The target was thioredoxin from Bacillota.

Target sequence: MDNFEEIHNIEEYKTVIQTRCIILFTANWCPDCMFIKPFIGDVAKNNPEFKYYMINRDLMIDLCKELDIMGIPSFVAYDHGLEIGRFVSKLRKTREEIEKFIESVK

Starting minibinder sequence: MYRKVERELIRLFKKYVKEFKEEAKKLGKKADYDALEKIYKKVFTEFSDKAEEALEQVDEAEEAKLHKLYIAMLDKLAKLAEKYIAALD

Folding the sequences together gives this model.
Amino acid sequence: MDNFEEIHNIEEYKTVIQTRCIILFTANWCPDCMFIKPFIGDVAKNNPEFKYYMINRDLMIDLCKELDIMGIPSFVAYDHGLEIGRFVSKLRKTREEIEKFIESVK
Amino acid sequence: MYRKVERELIRLFKKYVKEFKEEAKKLGKKADYDALEKIYKKVFTEFSDKAEEALEQVDEAEEAKLHKLYIAMLDKLAKLAEKYIAALD
């Protein structure tokens, strides 16, 4: 995923959420995750107010359960360790919808 | 280049659909949710890696059209796996 840095463990998660960031929850076996792949890097590049990270859902399943991530791909925005918004669903997400979410948390 | 990549996507899709079915058949009565999910994840990722390599060979305009076909193939692969899982007792 272009322009998204992978987080591998809970300690990295706790560190990155102290910044103004958006975390993408994803998996490499998800058609909806492949759907966003061609454009999601450009979306991040065009909205540089945030740092962008990704989490492989299968590698951090306990965190996903704790955060109630009930579908992928899903997005959660943070600032100073606090969740400031989320776009969490099982539905396929369009570029327009994701950009609207990012705008809503600026 | 469009037609060459389109034929390659179709060839890859047919190959990996066949592989999923063959691997699922090998499970026999040992088939369960976890085993079928493992086969699905392996087949999906191998297909998607090779398909995306093929898609890199075309320009952005042609890629947009072929990407739609590719996503439809991924959706069908996911539905195939769901069908096998739903058939478990």
């Amino acid at each position: 995923m272009d322009n998204f840095e992978e987080i591998h463990n809970i300690e990295e998660y706790k560190t990155v959420i102290q910044t103004r960031c958006i975390i993408l929850f994803t998996a490499n076996w998800c058609p909806d995750c492949m759907f966003i792949k061609p454009f999601i890097g450009d979306v991040a590049k065009n909205n540089p107010e945030f740092k962008y990270y990704m989490i492989n859902r299968d590698l951090m399943i306990d965190l996903c359960k704790e955060l109630d991530i009930m579908g992928i791909p899903s997005f959660v925005a943070y600032d100073h360790g606090l969740e400031i918004g989320r776009f969490v669903s099982k539905l396929r997400k369009t570029r327009e919808e994701i950009e609207k979410f990012i705008e809503s948390v600026k | 280049m469009y037609r060459k990549v389109e034929r390659e996507l179709i060839r890859l899709f047919k190959k990996y659909v066949k592989e999923f079915k063959e691997e699922a058949k090998k499970l026999g009565k040992k088939a369960d949710y976890d085993a079928l999910e493992k086969i699905y994840k392996k087949v999906f990722t191998e297909f998607s890696d090779k398909a995306e390599e093929a898609l890199e060979q075309v320009d952005e305009a042609e890629e947009a059209k072929l990407h739609k076909l590719y996503i439809a193939m991924l959706d069908k692969l996911a539905k195939l796996a769901e069908k096998y899982i739903a058939a478990l007792d």

All structures and binding effects described here were computed, and only experiment could confirm them.

Given A78Q and K83E in the binder, the model expected improved binding. On the third helix, A78 had only grazed the target's P31, whereas the longer glutamine packed against it. Position 83 made no lasting contact as lysine or glutamate. The added packing was the likelier explanation, although neither change was tested alone. Both were kept, and this mutant became the reference, the best design so far and the basis for further changes.

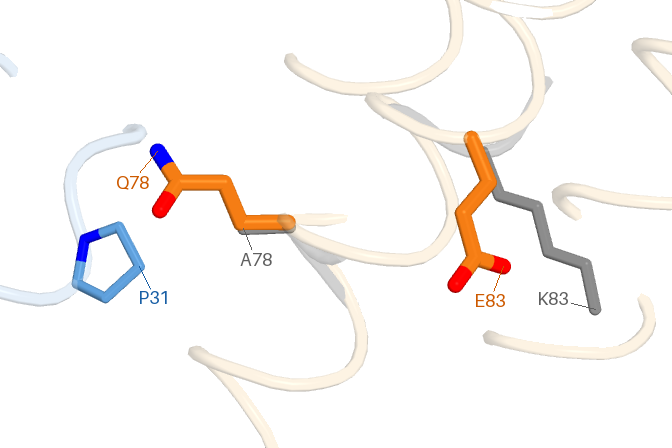
A78Q and K83E with target P31, showing old side chains in gray, new ones in orange and target residues in blue. These views use one predicted model apiece and draw its polar contacts as dashes; only those that persist from model to model count as bonds in the text.

The T45D and H67F substitutions reduced predicted affinity. On the second helix, D45 formed a hydrogen bond to target N28, against which threonine had packed. F67, on the third, lay against target F35 and P38 as histidine had, while binder E52 stopped packing on target K37. The cost of desolvating an aspartate may have outweighed its hydrogen bond, but the two changes could not be separated, and neither was kept.

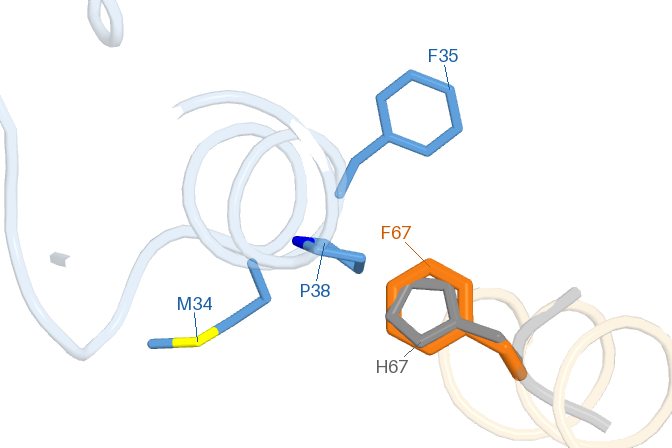
H67F with target M34, F35 and P38.

When Y40L, F44R and Q78M were modeled, the complex was greatly destabilized, and the binder could not be placed reliably. In the reference, Y40 had packed on target W29 and hydrogen-bonded to its backbone, a bond that a leucine side chain cannot make. F44 had covered the target's N28, W29, C30, P31 and M34, a largely nonpolar patch unlikely to suit a charged arginine. The share of Q78M was unknown, and the reference stood.

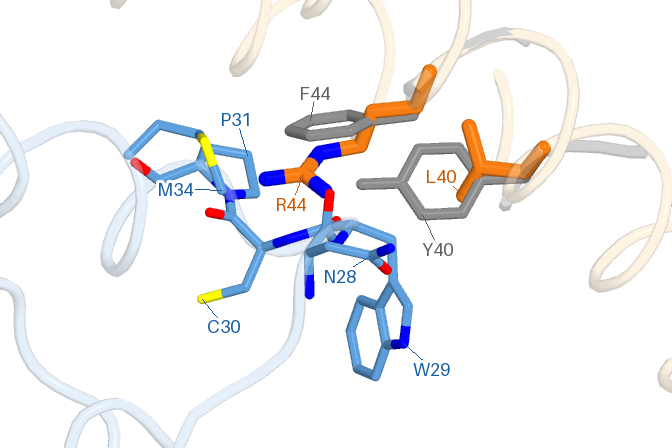
F44R and Y40L, overlaid on the reference pose, with target N28, W29, C30, P31 and M34.

For the mutant carrying K14R and Y70F, the computed verdict was roughly neutral for binding. Position 14, on the first helix, had no persistent contact with the target before or after. Y70, on the third, had just brushed target M34, and phenylalanine made no consistent contact. Both conservative changes thus lay outside the main interface of this design, and neither was carried forward.

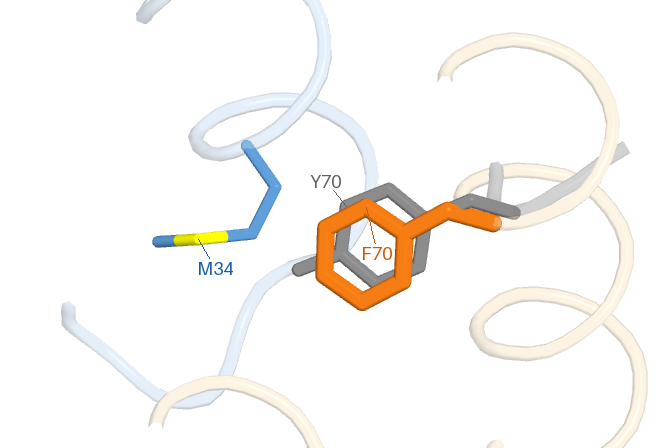
Y70F with target M34.

Taken together, K41R, F44A and D75L amounted to a large predicted loss for binding. R41 preserved the lysine's packing on target W29 and its salt bridge to D58, but came close to the target's positively charged R57. A44 retained only W29 from the patch that phenylalanine had covered. L75 packed on target P31 and removed a like-charge approach to D32, yet forfeited the salt bridge to R92. Elsewhere, binder T45 lost target N28, and binder H67 gained a hydrogen bond to the backbone of target M34. The truncation at position 44 plausibly weighed heavily, and the mutant was discarded.

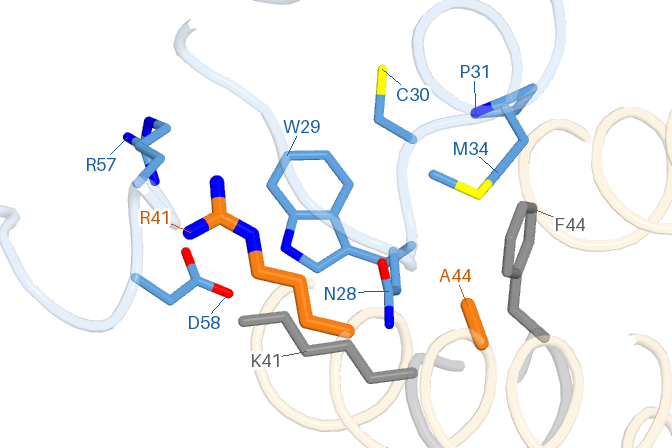
F44A and K41R with target residues including W29, P31, M34, R57 and D58.

With F44L and L74W, the model expected sharply diminished binding and found no dependable pose. F44 and L74 had both rested on target P31 and M34, from the second and third helices respectively. Shrinking one and enlarging the other preserved their hydrophobic character but probably spoiled their joint fit. The reference was retained.

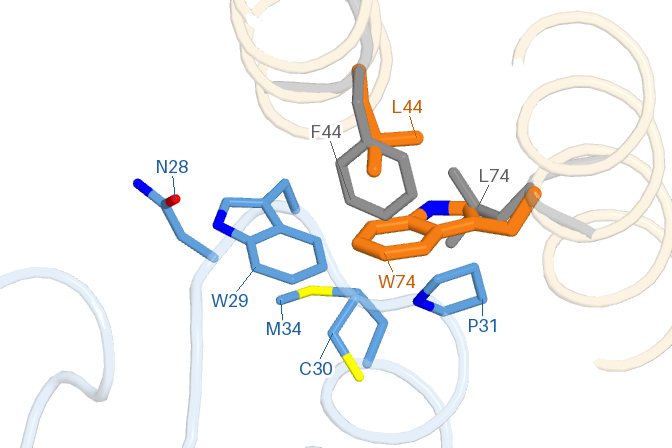
F44L and L74W, overlaid on the reference pose, with target N28, W29, C30, P31 and M34.

The Y40I, H67F and Q78I substitutions greatly lowered predicted affinity, leaving the binder's position uncertain. Isoleucine at position 40 could offer target W29 neither an aromatic ring nor a hydroxyl for its backbone, and I78 replaced the glutamine resting on target P31. Since H67F had earlier preserved its contacts, suspicion fell more on the other two changes. None was kept.

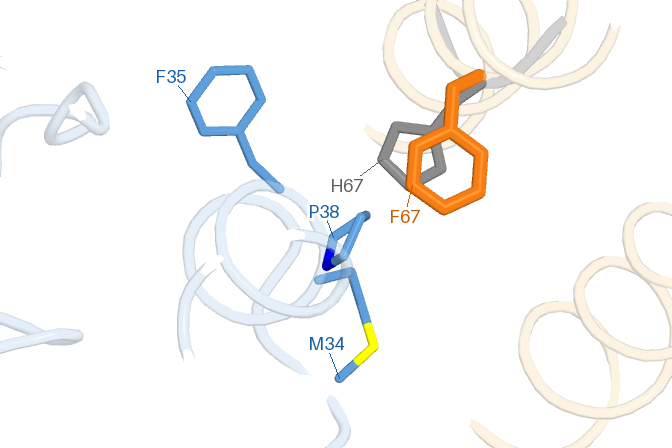
H67F, overlaid on the reference pose, with target M34, F35 and P38.

When E63F, H67F and Y70F were modeled together, the complex was stabilized. E63 had made no lasting contact, whereas F63 packed on target P38. F67 maintained the contacts with target F35 and P38, and F70 now settled against target M34. Binder E52 lost its packing on target K37 but kept the salt bridge. The phenylalanines on the third helix appeared to extend the nonpolar interface jointly, since Y70F had been neutral in an earlier setting and H67F had appeared only in poorer mutants. This mutant became the new reference.

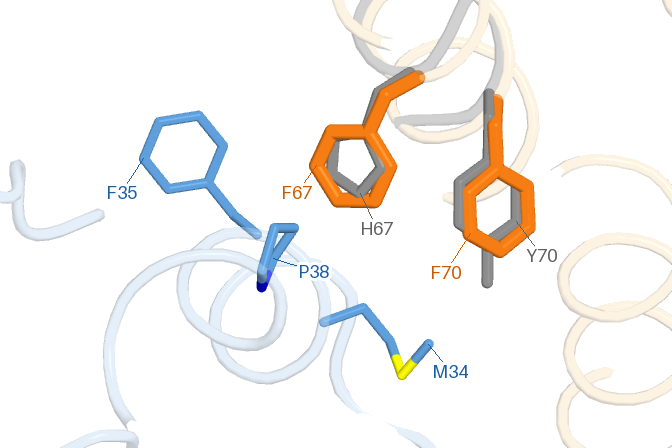
H67F and Y70F with target M34, F35 and P38.

The combination of E19K, D59N and F63Y was judged essentially neutral for predicted binding. Position 19 on the first helix and position 59 in a loop formed no stable contacts in either design. Y63 packed on target P38 as phenylalanine had, suggesting that the ring mattered and a hydroxyl was tolerated. The reference was left unchanged.

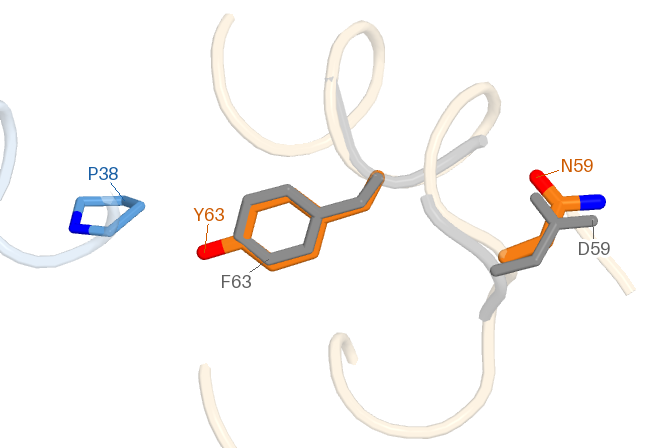
F63Y and D59N with target P38.

F44L, L74H and Q78M together represented a severe predicted loss, with no trustworthy binding arrangement. All three positions had packed on target P31, and positions 44 and 74 also on M34. A smaller side chain at 44 and a polar histidine at 74 probably weakened this hydrophobic cluster, while the effect of M78 remained unresolved. The changes were dropped.

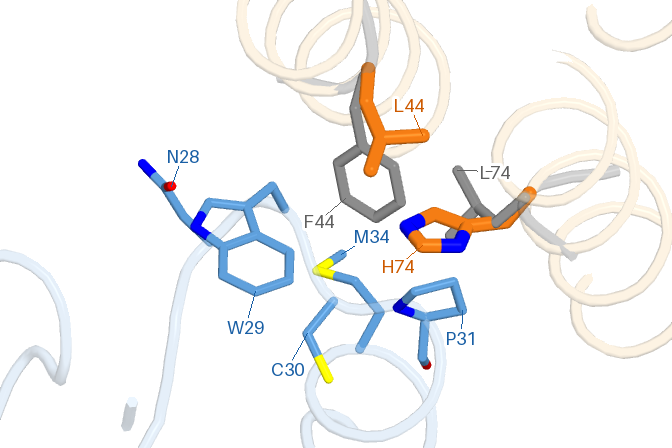
F44L and L74H, overlaid on the reference pose, with target N28, W29, C30, P31 and M34.

Given S48Y, D75W and Q78L, the model anticipated much weaker binding. Y48, on the second helix, packed on target M34, which serine had scarcely reached. W75 packed on target P31 and D32 and hydrogen-bonded to the latter, while L78 stayed on P31. However, the salt bridges from binder D75 to target R92 and from binder E52 to target K37 both disappeared. The added bulk apparently did not compensate for them, and the reference stood.

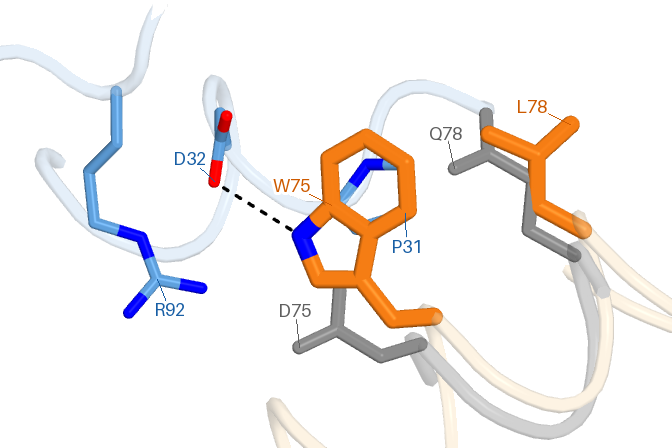
D75W and Q78L with target P31, D32 and R92.

The F44E and I71M substitutions strongly reduced predicted affinity, and no reliable pose emerged. Glutamate introduced a charge where the ring of F44 had covered the nonpolar surface around target W29 and P31, probably a costly exchange. Methionine replaced the branched I71, which had packed on target M34 and F35, but its contribution could not be distinguished. Neither change was retained.

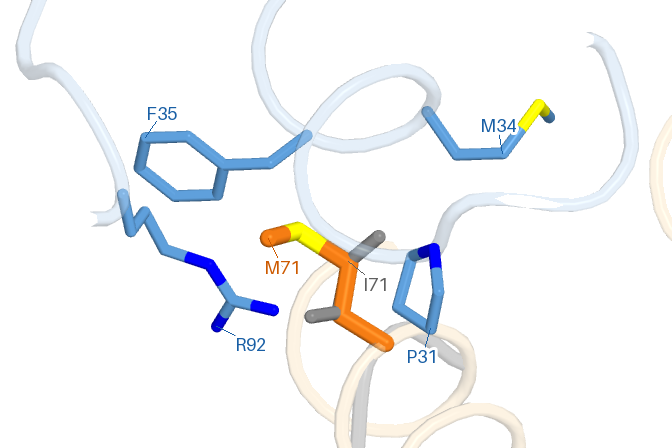
I71M, overlaid on the reference pose, with target P31, M34, F35 and R92.

When K41R, I71M and L74D were modeled, the complex was severely destabilized and its geometry could not be established. R41 had earlier proved able to keep the contacts with target W29 and D58, and M71 remained nonpolar. L74D was therefore the most plausible cause, as it put a carboxylate where leucine had met target P31 and M34. The mutant was set aside.

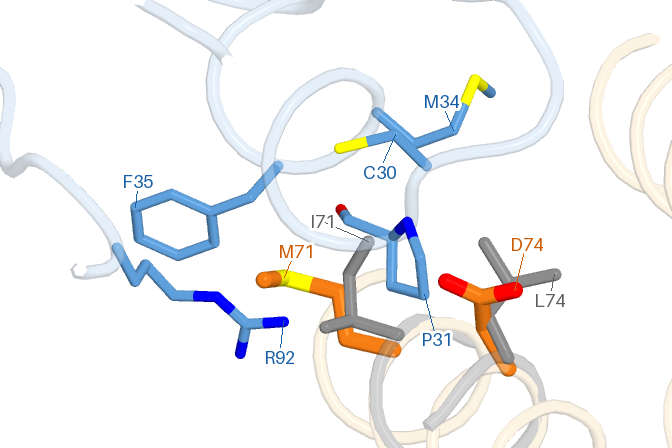
I71M and L74D, overlaid on the reference pose, with target C30, P31, M34, F35 and R92.

For F44L with F63M, the computed verdict was strongly destabilizing. L44 still packed on target W29 and P31 but no longer reached N28, C30 or M34, and M63 failed to hold the contact with target P38. At both sites, a hydrophobic side chain seemed insufficient without the broad face of a ring. Both phenylalanines stayed in the reference.

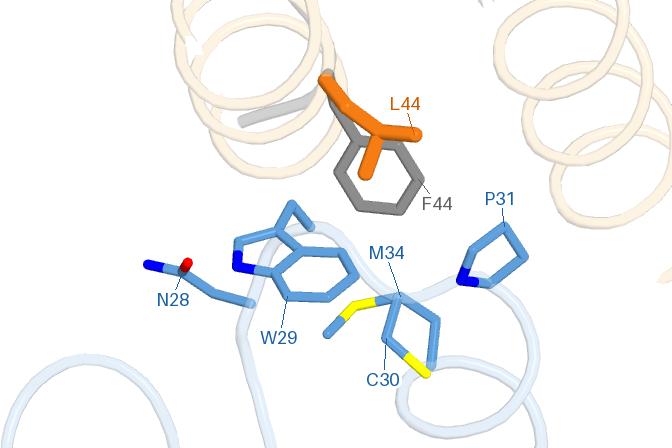
F44L with target N28, W29, C30, P31 and M34.

F44M and F70Y together counted as a loss for predicted binding. Like leucine, M44 retained only target W29 and P31, and the restored Y70 merely skimmed target M34. Both changes thus withdrew packing from M34, which may explain the decline. It was milder than in the other mutants at position 44, although the accompanying changes differed. Neither change was adopted.

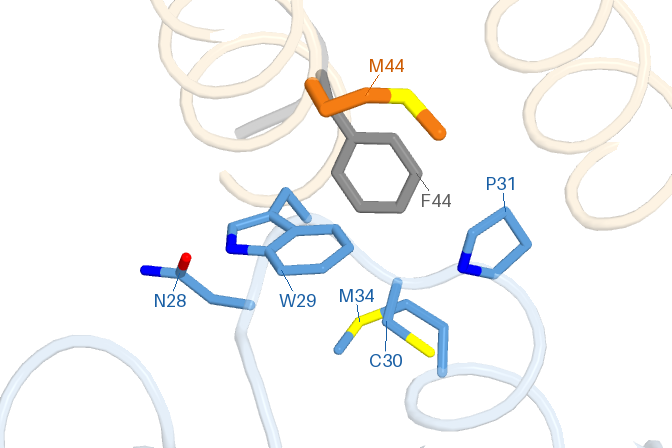
F44M with target N28, W29, C30, P31 and M34.

With E52W, F67A and I71M, the model expected greatly diminished binding. W52 packed on target K37 and P38, but gave up the glutamate's salt bridge to K37 and its packing on M34. A67 lost hold of target F35 and P38, while M71 added target P31 to its contacts with M34 and F35. Binder T45 also left target N28, and binder D75 no longer lay close to target D32. The missing ring and salt bridge probably outweighed the gains, and the reference was retained.

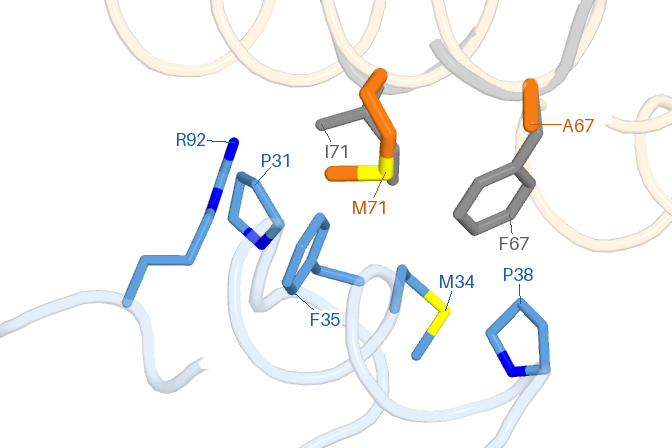
I71M and F67A with target P31, M34, F35, P38 and R92.

The best design overall carried A78Q, K83E, E63F, H67F and Y70F. It was predicted to bind far better than the starting design, with a confidently modeled interface.

Final sequence: MYRKVERELIRLFKKYVKEFKEEAKKLGKKADYDALEKIYKKVFTEFSDKAEEALEQVDEAEFAKLFKLFIAMLDKLQKLAEEYIAALD

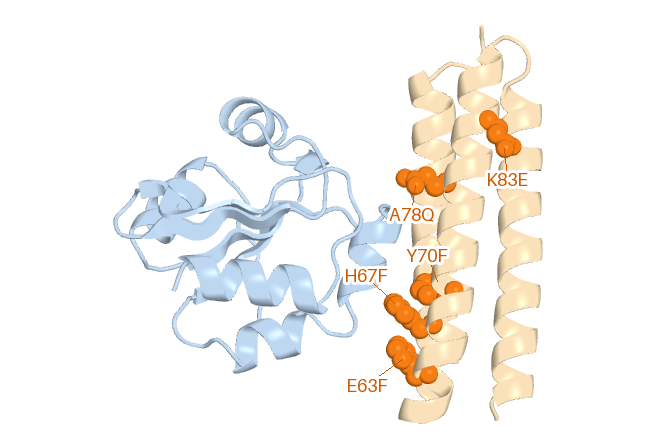
The whole final complex, with the target in pale blue, the binder in pale orange and side chains differing from the start as orange spheres.

For this target, the predictions favored a closely fitted nonpolar face built from the binder's second and third helices. At its center was F44, spanning target N28 to P31 and M34, and every mutant that replaced it fared worse. Beside it, Y40 offered target W29 a ring and a hydrogen bond, T45 packed on target N28, and the medium-sized hydrophobic residues I71 and L74 together covered target P31, M34 and F35. Aromatic rings at 63, 67 and 70 extended the interface across target M34, F35 and P38, with tyrosine tolerated at 63, while Q78 reached target P31.

Around this core, the favored designs kept salt bridges from binder K41, E52 and D75 to target D58, K37 and R92 respectively. The predictions argued against charged or smaller side chains at 44, polar or very bulky ones at 74, removing the rings at 40, 63 or 67, and trading salt bridges for bulk. Because every mutant combined changes, these preferences remained inferences about individual positions.